An antibody Fv against the Xanthomonas tail terminator

The target is the tail terminator from Xanthomonas, with the sequence: MASPRARLRAAMGECLGRIRRVDGFATDAGQAFTLEPGQVDADESAVLTVLITKQQRATQPALVRTHRLTTAAVVIKVPSPPGAEQSELDDAISDVETAFTGQQSRFPQGIEFPQYVSMEPVPPEPGSGWVGAVVTYQSHIPIQ

The starting Fv is: VH: QITLKESGPTLVKPTQTLTLTCTVSGFVLKFSGVHWIRQPPGKALEWLGVILLADYKYYNAAFMSRLTITKDNSKNQVVLTMNNMDPVDTATYYCARQEFFETRLDYWGQGTLVTVSS VL: DIQMTQSPSSLSASVGDRVTITCKASQDINKKLAWYQQKPGKAPKLLIYDGSKRFTGVPDRFSGSGYGTDFTFTISSLQPEDIATYFCQQDYRYPYTFGQGTKLEIK

Modelled complex:
Amino acid sequence: MASPRARLRAAMGECLGRIRRVDGFATDAGQAFTLEPGQVDADESAVLTVLITKQQRATQPALVRTHRLTTAAVVIKVPSPPGAEQSELDDAISDVETAFTGQQSRFPQGIEFPQYVSMEPVPPEPGSGWVGAVVTYQSHIPIQ
Amino acid sequence: QITLKESGPTLVKPTQTLTLTCTVSGFVLKFSGVHWIRQPPGKALEWLGVILLADYKYYNAAFMSRLTITKDNSKNQVVLTMNNMDPVDTATYYCARQEFFETRLDYWGQGTLVTVSS
Amino acid sequence: DIQMTQSPSSLSASVGDRVTITCKASQDINKKLAWYQQKPGKAPKLLIYDGSKRFTGVPDRFSGSGYGTDFTFTISSLQPEDIATYFCQQDYRYPYTFGQGTKLEIK
Repeated sequence: MASPRARLRAAMGECLGRIRRVDGFATDAGQAFTLEPGQVDADESAVLTVLITKQQRATQPALVRTHRLTTAAVVIKVPSPPGAEQSELDDAISDVETAFTGQQSRFPQGIEFPQYVSMEPVPPEPGSGWVGAVVTYQSHIPIQ
Repeated sequence: QITLKESGPTLVKPTQTLTLTCTVSGFVLKFSGVHWIRQPPGKALEWLGVILLADYKYYNAAFMSRLTITKDNSKNQVVLTMNNMDPVDTATYYCARQEFFETRLDYWGQGTLVTVSS
Repeated sequence: DIQMTQSPSSLSASVGDRVTITCKASQDINKKLAWYQQKPGKAPKLLIYDGSKRFTGVPDRFSGSGYGTDFTFTISSLQPEDIATYFCQQDYRYPYTFGQGTKLEIK
């Protein structure tokens, strides 16, 4: 049986996998979604994934004994073509935010629909050939 | 210019704690990994551990009980702490950079020789 | 841990020669192998990553090939400045591990 952390990541991934131009999004970033990006994954192309970055005490008294406030980062890394580096990133970030709109039913019972916290761009290094961002969400998920 | 530079004591007595600082510039430390590697005189390189995005850490099991890696993104510093030093820990210590969601170690510091002796 | 075995441990060649060094991993590492050059008293410099890709600024005479467990590093035409020790390293999984090195000398 999948852990609550794995179920949260999978449900978020189903939303992110919707990011396809043919489905009205600005990019095809959903094609690059993976649950297993790995620290040793050698793919230098696009990466779209979800990482659990923190778990802490639930903020609501009713949930403290049954849930953990879980911070999940959507990590975006895309190739940066000359002359369109920032627009590709802007579109991918907007697509990530849009991907969760109206998708409450994709989340299993007991997992709170993720709430947006922040977006932080990853500055490209000169000559790196990619651009990236981290879009952070929070969700109360059950302990078990 | 991407640079990494190791600093700290060059002589440490057995049982003491080694603290080395890797100071970086030319890239955003917050989004990058920094690895620690050592090379005993005349021997092969030996990987110690890494600190990654969101402070994810991995340590070589051989050193895990006495090794701590931390980073301070605002100071562009990564700190290695290694307890209970022994003469066999005498080596040149390097820090090396891993670019955002890559795996390769592309830029290395010059290294610092740490001698452990009475 | 994944063991990396280099061959040969030392090598002597003339300027202009084709030099070949091999590296064998104790288990499948896909393409995740890097080659480094280290001159005496200096830090390693990355030459090749992902088995065959040249790092930025690395001359065309340096190349790599291989996949899985058997990898080859080649200098197509040896130059005097290529005197160094060469190491392979896997970046497939932690802990990262290095070959014992190949010391290259010019005749």

All structures and binding effects described here are computed predictions, not laboratory measurements.

The first mutant changes heavy tyrosine 58 to tryptophan (numbering runs sequentially along each chain). Heavy Tyr58, in CDR-H2, has no persistent contact with the target. With tryptophan in place, the Fv is predicted to bind about as well as before. The larger ring finds no partner either, which probably explains the indifference, and the starting design remains the baseline.

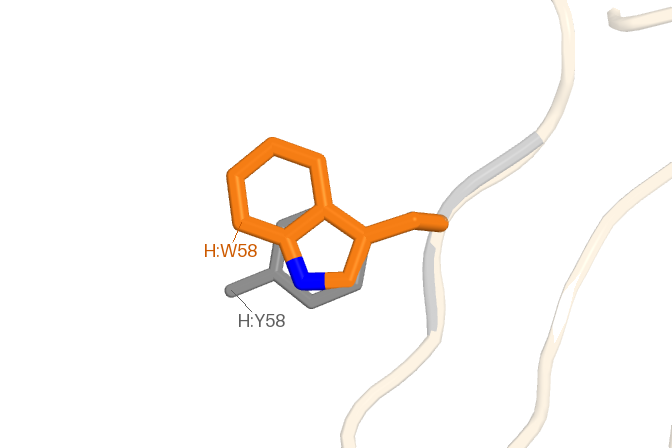
Heavy tyrosine 58 to tryptophan, with the old binder overlaid on the new pose and no target residue near enough to draw; close-ups show the old side chain in gray, the new in orange and target residues in blue. Only one of the repeated predictions is pictured each time, with dashes for its possible hydrogen bonds; a bond that most other predictions lack is treated as absent in the text.

Next is heavy phenylalanine 100 to tyrosine, in CDR-H3. The phenylalanine lies against target Val75, Lys77, Val122 and Trp130, and its backbone hydrogen-bonds to that lysine. Per the model, the substitution probably lowers affinity sharply. No reliable bound structure emerges, so I can only infer that this largely nonpolar patch has no room or partner for the added hydroxyl.

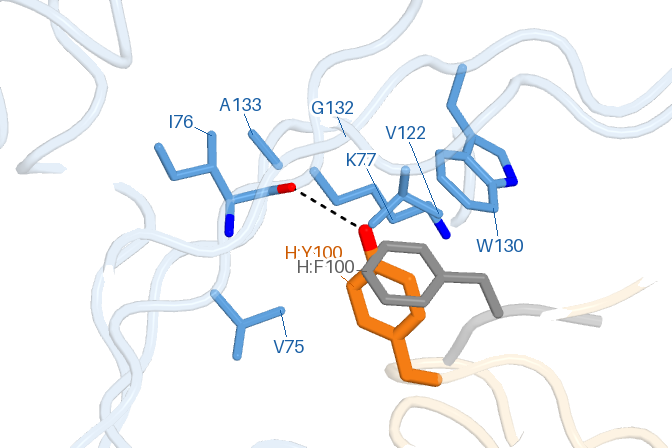
Heavy phenylalanine 100 to tyrosine, among target residues including Val75, Lys77, Val122 and Trp130.

Light tyrosine 94 to histidine alters a CDR-L3 residue that only grazes target Gln39. My read of the prediction is a large loss in affinity. The Fv can no longer be placed with confidence, and so faint a contact does not explain that. Perhaps the tyrosine supports the neighbouring loops.

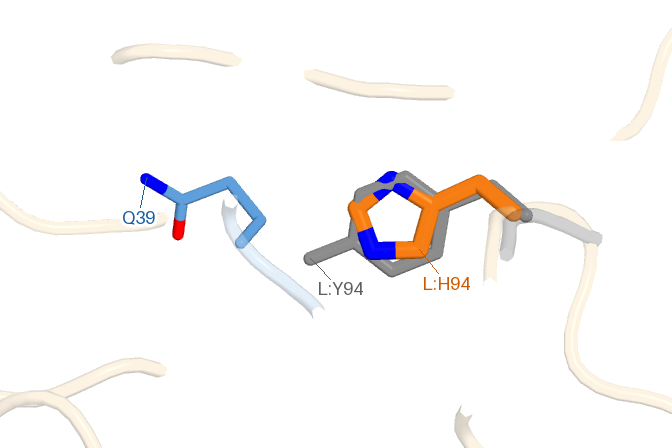
Light tyrosine 94 to histidine, overlaid on the earlier pose beside target Gln39.

In CDR-H1, heavy phenylalanine 31 to isoleucine replaces a ring that rests on target Glu120, Val122, Pro123 and Val134. For predicted binding, this is very harmful. The mutant has no dependable pose. Isoleucine is still hydrophobic, so the patch probably needs the reach and flat face of the ring as well.

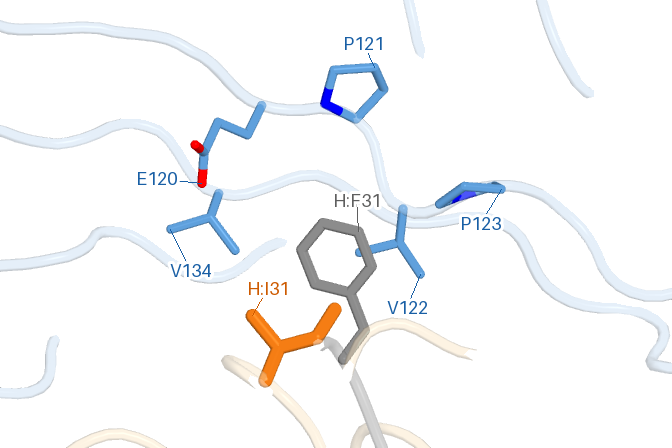
Heavy phenylalanine 31 to isoleucine, with target Glu120 through Pro123 and Val134.

Heavy tyrosine 56 to leucine changes a CDR-H2 residue that hydrogen-bonds to the backbone of target Ile52. With leucine there, the Fv is expected to bind better. The hydrogen bond gives way to packing against target Leu51, while heavy Phe101 picks up target Val47 and Thr49, and light Tyr92 meets target Gln39. A compact nonpolar contact seems to be worth more on this strand than the polar one. This mutant becomes the baseline.

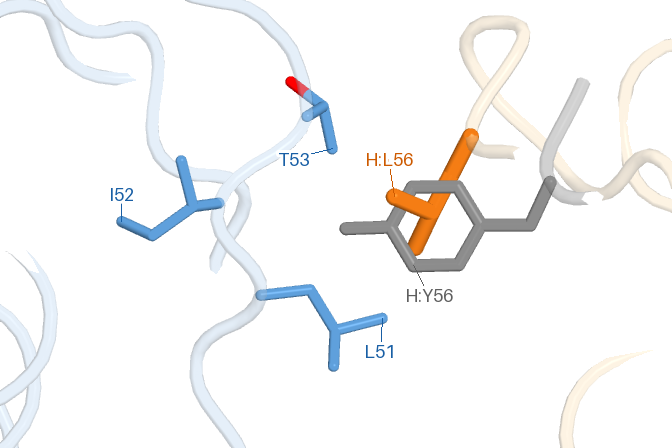
Heavy tyrosine 56 to leucine, alongside target Leu51, Ile52 and Thr53.

Heavy glutamate 99 to proline takes us back to CDR-H3. The glutamate touches and hydrogen-bonds to target Trp130, and also lies against the like-charged target Glu125. According to the model, proline probably raises affinity. It makes no lasting target contact itself, but heavy Phe100 now reaches target Ile76 and heavy Phe101 reaches target Leu48, while light Lys31 leaves target Asp41. Relief of charge repulsion is the likeliest reason, possibly helped by a stiffer loop. The proline is carried forward.

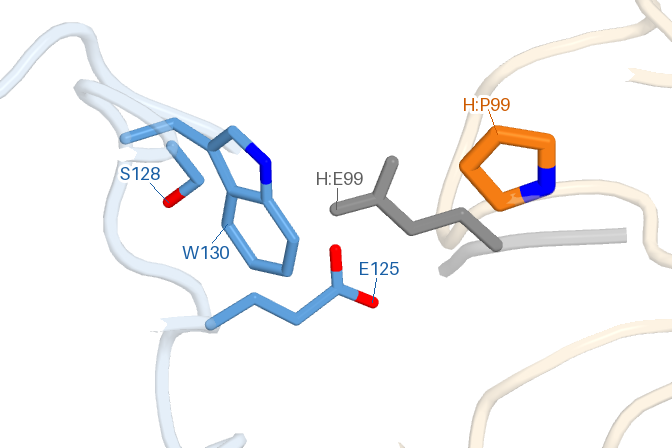
Heavy glutamate 99 to proline, near target Glu125, Ser128 and Trp130.

Now take heavy phenylalanine 31 to arginine, with the ring still lying on target Glu120, Val122, Pro123 and Val134. I read the computed result as a severe loss in affinity. There is no trustworthy complex to inspect. Arginine could in principle pair with the glutamate, but its charge suits the valines and proline poorly and, like isoleucine, it lacks the aromatic ring this spot appears to prefer.

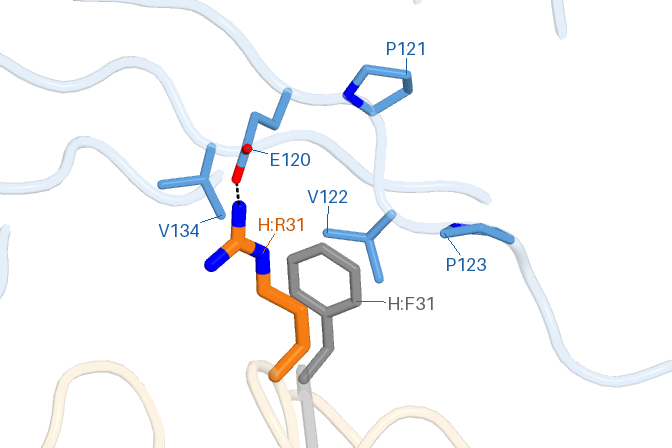
Heavy phenylalanine 31 to arginine, with target Glu120 through Pro123 and Val134.

Heavy phenylalanine 100 to methionine exchanges the ring that now contacts target Val75, Ile76, Lys77, Val122 and Trp130 for a flexible chain. For modelled binding, the substitution is highly damaging. Methionine retains only target Val122. Heavy Phe101 shifts from target Leu48 and Thr49 to Ile76, and light Asp50 comes close to the like-charged target Asp43. Taken with the tyrosine mutant, this suggests a site fitted to a broad, rigid, wholly nonpolar ring.

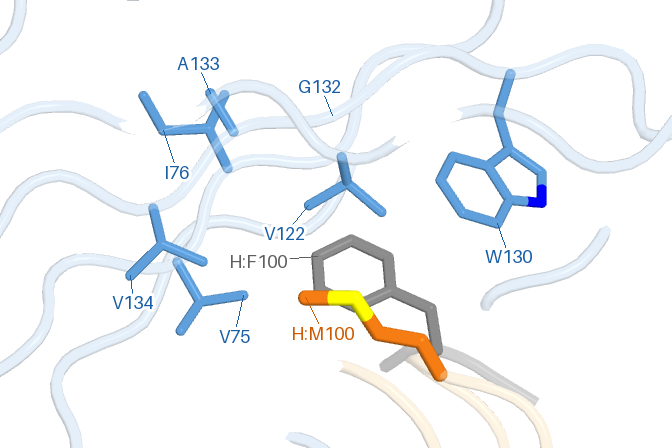
Heavy phenylalanine 100 to methionine, among target residues including Val75, Ile76, Val122 and Trp130.

Light tyrosine 49 to lysine involves a framework residue that just brushes target Asp43. With lysine in place, the Fv is predicted to bind less well. No steady salt bridge to the aspartate forms. Meanwhile heavy Phe100 loses target Ile76, heavy Phe101 loses target Leu48, and heavy Glu102 gives up its salt bridge to target Lys77. I suspect the tyrosine helps position CDR-H3, and it stays in the baseline.

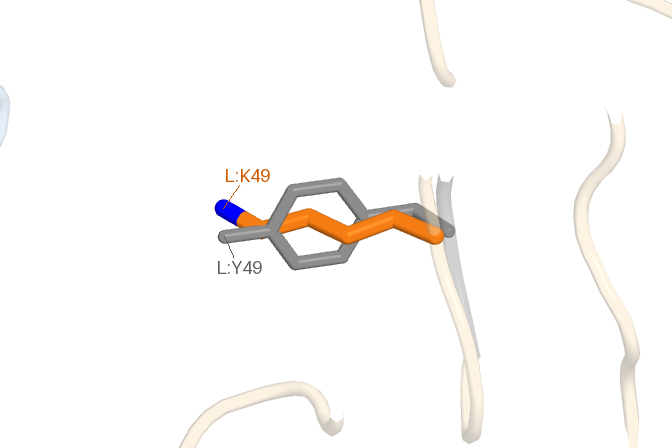
Light tyrosine 49 to lysine, with the old binder overlaid on the new pose and no target residue in drawing range.

Heavy arginine 97 to alanine shortens a CDR-H3 side chain that forms a salt bridge with target Glu125. Per the model, affinity probably falls steeply. The mutant yields no convincing bound arrangement. Loss of the charge pair is the simplest explanation, although the arginine may also brace the base of its loop.

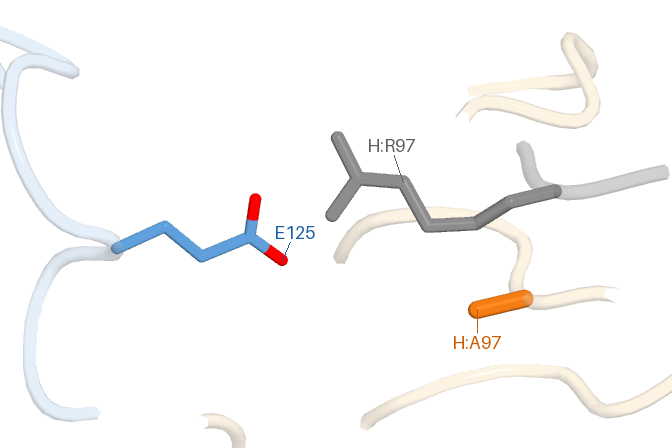
Heavy arginine 97 to alanine, opposite target Glu125.

In CDR-H2, heavy alanine 54 to glutamine lengthens a residue that sits against target Thr53. My read is a predicted gain in affinity. Glutamine keeps that packing and hydrogen-bonds to target Thr53 and Thr136. Around it, heavy Leu56 gains target Thr53, heavy Phe100 trades target Ile76 for Val134, and heavy Phe101 trades target Leu48 and Lys77 for Leu51. The amide probably helps by bridging threonine hydroxyls that a methyl group cannot satisfy. It joins the baseline.

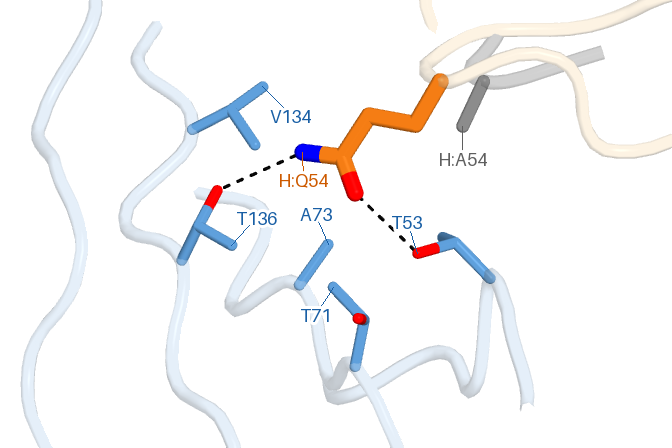
Heavy alanine 54 to glutamine, with target Thr53, Thr71, Ala73, Val134 and Thr136.

Heavy phenylalanine 101 to glycine removes a CDR-H3 side chain that touches target Pro37, Val47, Thr49, Leu51 and Val75. For predicted binding, this is beneficial. Glycine only skims target Val47 and Lys77, but light Lys32 and Tyr92 now settle on target Gly38, and heavy Leu56 again meets target Leu51. Target Asp43 loses a salt bridge to heavy Arg104 and a hydrogen bond to light Tyr49, but also escapes the like charge of heavy Glu102. These contacts alone do not explain the gain; losing the bulk, or freeing the backbone, may let the Fv seat more comfortably. The glycine is kept.

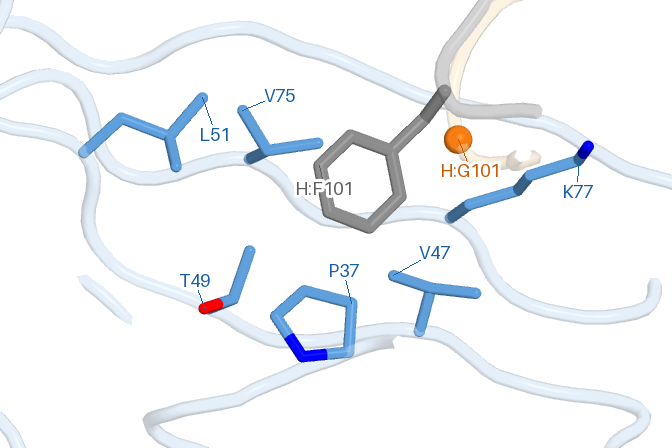
Heavy phenylalanine 101 to glycine, with target Pro37, Val47, Thr49, Leu51, Val75 and Lys77.

Light glycine 51 to alanine adds a methyl group in CDR-L2, at a position with no regular target contact. With alanine there, the Fv is expected to bind much the same. The methyl also stays clear of the target and seems simply to be tolerated, so the baseline is unchanged.

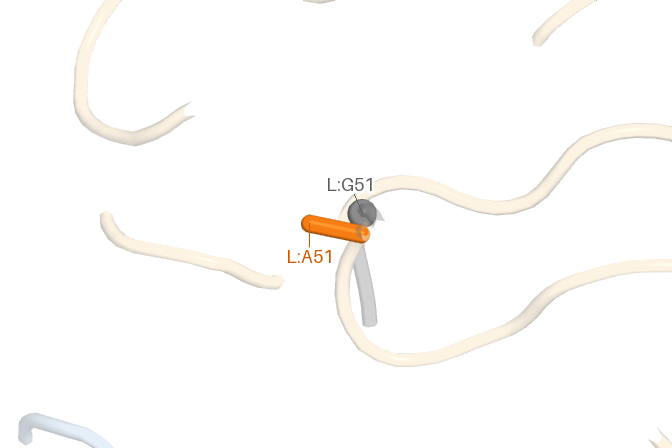
Light glycine 51 to alanine, with no target residue close enough to show.

Heavy leucine 56 to asparagine puts an amide where the leucine lies on target Leu51 and Thr53. The model indicates that this probably lowers affinity. Asparagine keeps target Thr53 and hydrogen-bonds to the backbone of target Ile52, but lets go of Leu51. Target Asp43 resumes its mixed contacts with heavy Glu102, heavy Arg104 and light Tyr49. Tyrosine and asparagine both make the backbone bond and both trail leucine, which argues for nonpolar packing here. Leucine stays.

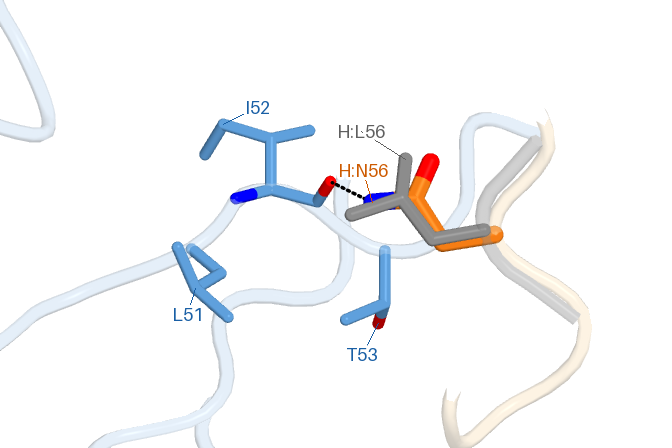
Heavy leucine 56 to asparagine, alongside target Leu51, Ile52 and Thr53.

Heavy serine 32 to asparagine changes a CDR-H1 residue with no sustained target contact. I read the prediction as a gain in affinity. Asparagine only just reaches target Glu125, while heavy Phe100 adds target Gly132 and light Tyr92 forms a hydrogen bond with target Gln39. The direct contact is too slight to account for much, so the benefit may come from a small adjustment of the loops. This becomes the baseline.

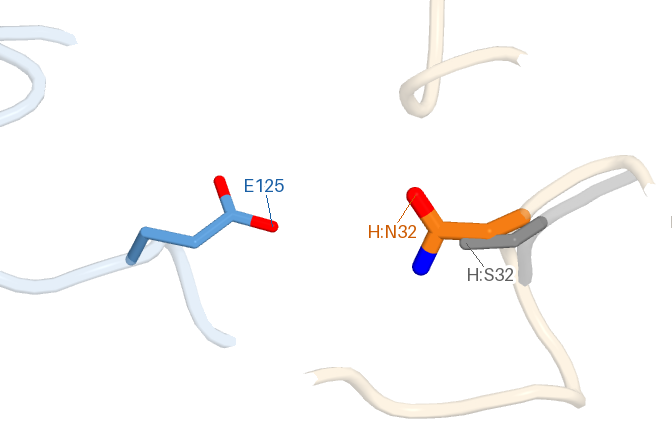
Heavy serine 32 to asparagine, near target Glu125.

Light arginine 93 to glycine removes a CDR-L3 side chain in glancing contact with target Gln39. For computed binding, the substitution is inconsequential. Glycine makes no stable contact, suggesting that the arginine contributes little at this edge. The change is not carried forward.

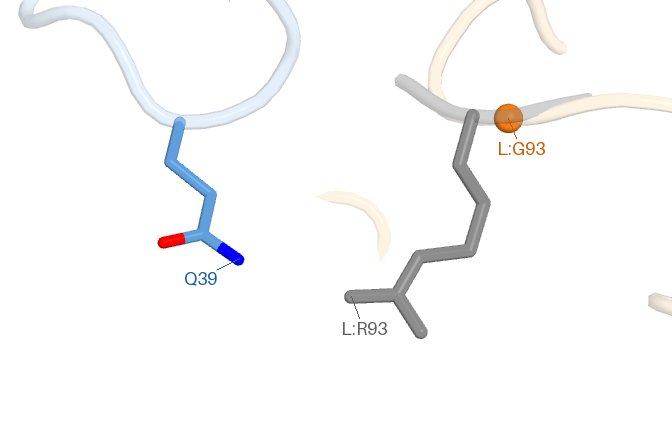
Light arginine 93 to glycine, beside target Gln39.

Heavy leucine 53 to phenylalanine enlarges a CDR-H2 residue that lightly touches target Thr53, Ala73, Val75 and Val134. With phenylalanine in place, the Fv is predicted to bind far worse. Yet the ring packs against all of those residues and target Leu51, while light Lys31 swaps packing on target Ala42 for a salt bridge to Asp41. The contacts offer no clear cause; my guess is that the ring crowds the interface. The baseline keeps leucine.

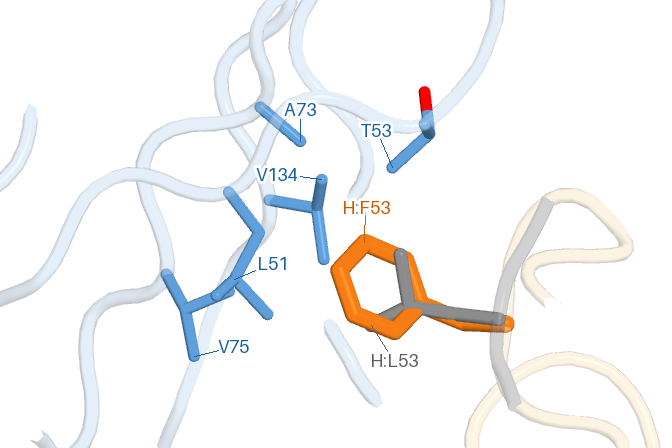
Heavy leucine 53 to phenylalanine, with target Leu51, Thr53, Ala73, Val75 and Val134.

The best design of the series differs from the start only in the heavy chain: serine 32 to asparagine, alanine 54 to glutamine, tyrosine 56 to leucine, glutamate 99 to proline and phenylalanine 101 to glycine. It is predicted to bind far better than the start, with a confidently modelled interface.

Its sequence is: VH: QITLKESGPTLVKPTQTLTLTCTVSGFVLKFNGVHWIRQPPGKALEWLGVILLQDLKYYNAAFMSRLTITKDNSKNQVVLTMNNMDPVDTATYYCARQPFGETRLDYWGQGTLVTVSS VL: DIQMTQSPSSLSASVGDRVTITCKASQDINKKLAWYQQKPGKAPKLLIYDGSKRFTGVPDRFSGSGYGTDFTFTISSLQPEDIATYFCQQDYRYPYTFGQGTKLEIK

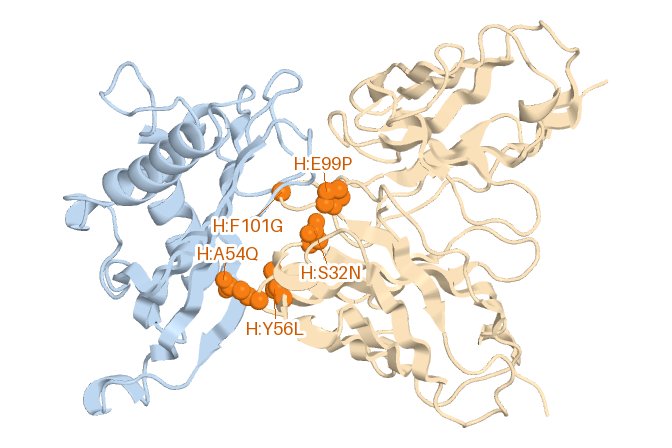
The whole final complex, with the target pale blue, the binder pale orange and the side chains that differ from the start as orange spheres.

For this target, the predictions favor phenylalanines at heavy 31 and heavy 100. The first covers target Glu120, Val122, Pro123 and Val134; the second lies among target Val75, Lys77, Val122, Trp130, Gly132 and Val134. Around them belong complementary charges: heavy Arg97 with target Glu125, heavy Lys30 with target Glu120, and heavy Glu102 with target Lys77, though only the arginine is tested by substitution. In CDR-H2, the preference is for glutamine at heavy 54, bridging target Thr53 and Thr136, and leucine at heavy 56, against target Leu51 and Thr53. Heavy Asn32, Pro99 and Gly101 are favored despite little direct contact. Heavy Val28 on target Pro123, and light Lys31, Lys32 and Tyr92 along the target loop from Gly38 to Ala42, complete the modelled interface.

The predictions argue against replacing either anchoring phenylalanine, even with a similar residue, removing heavy Arg97, or placing an acid beside target Glu125. They also disfavor a bulky ring at heavy 53 or 101 and a polar side chain at heavy 56. Light Tyr49 and Tyr94 are best left in place, however little of the target they touch.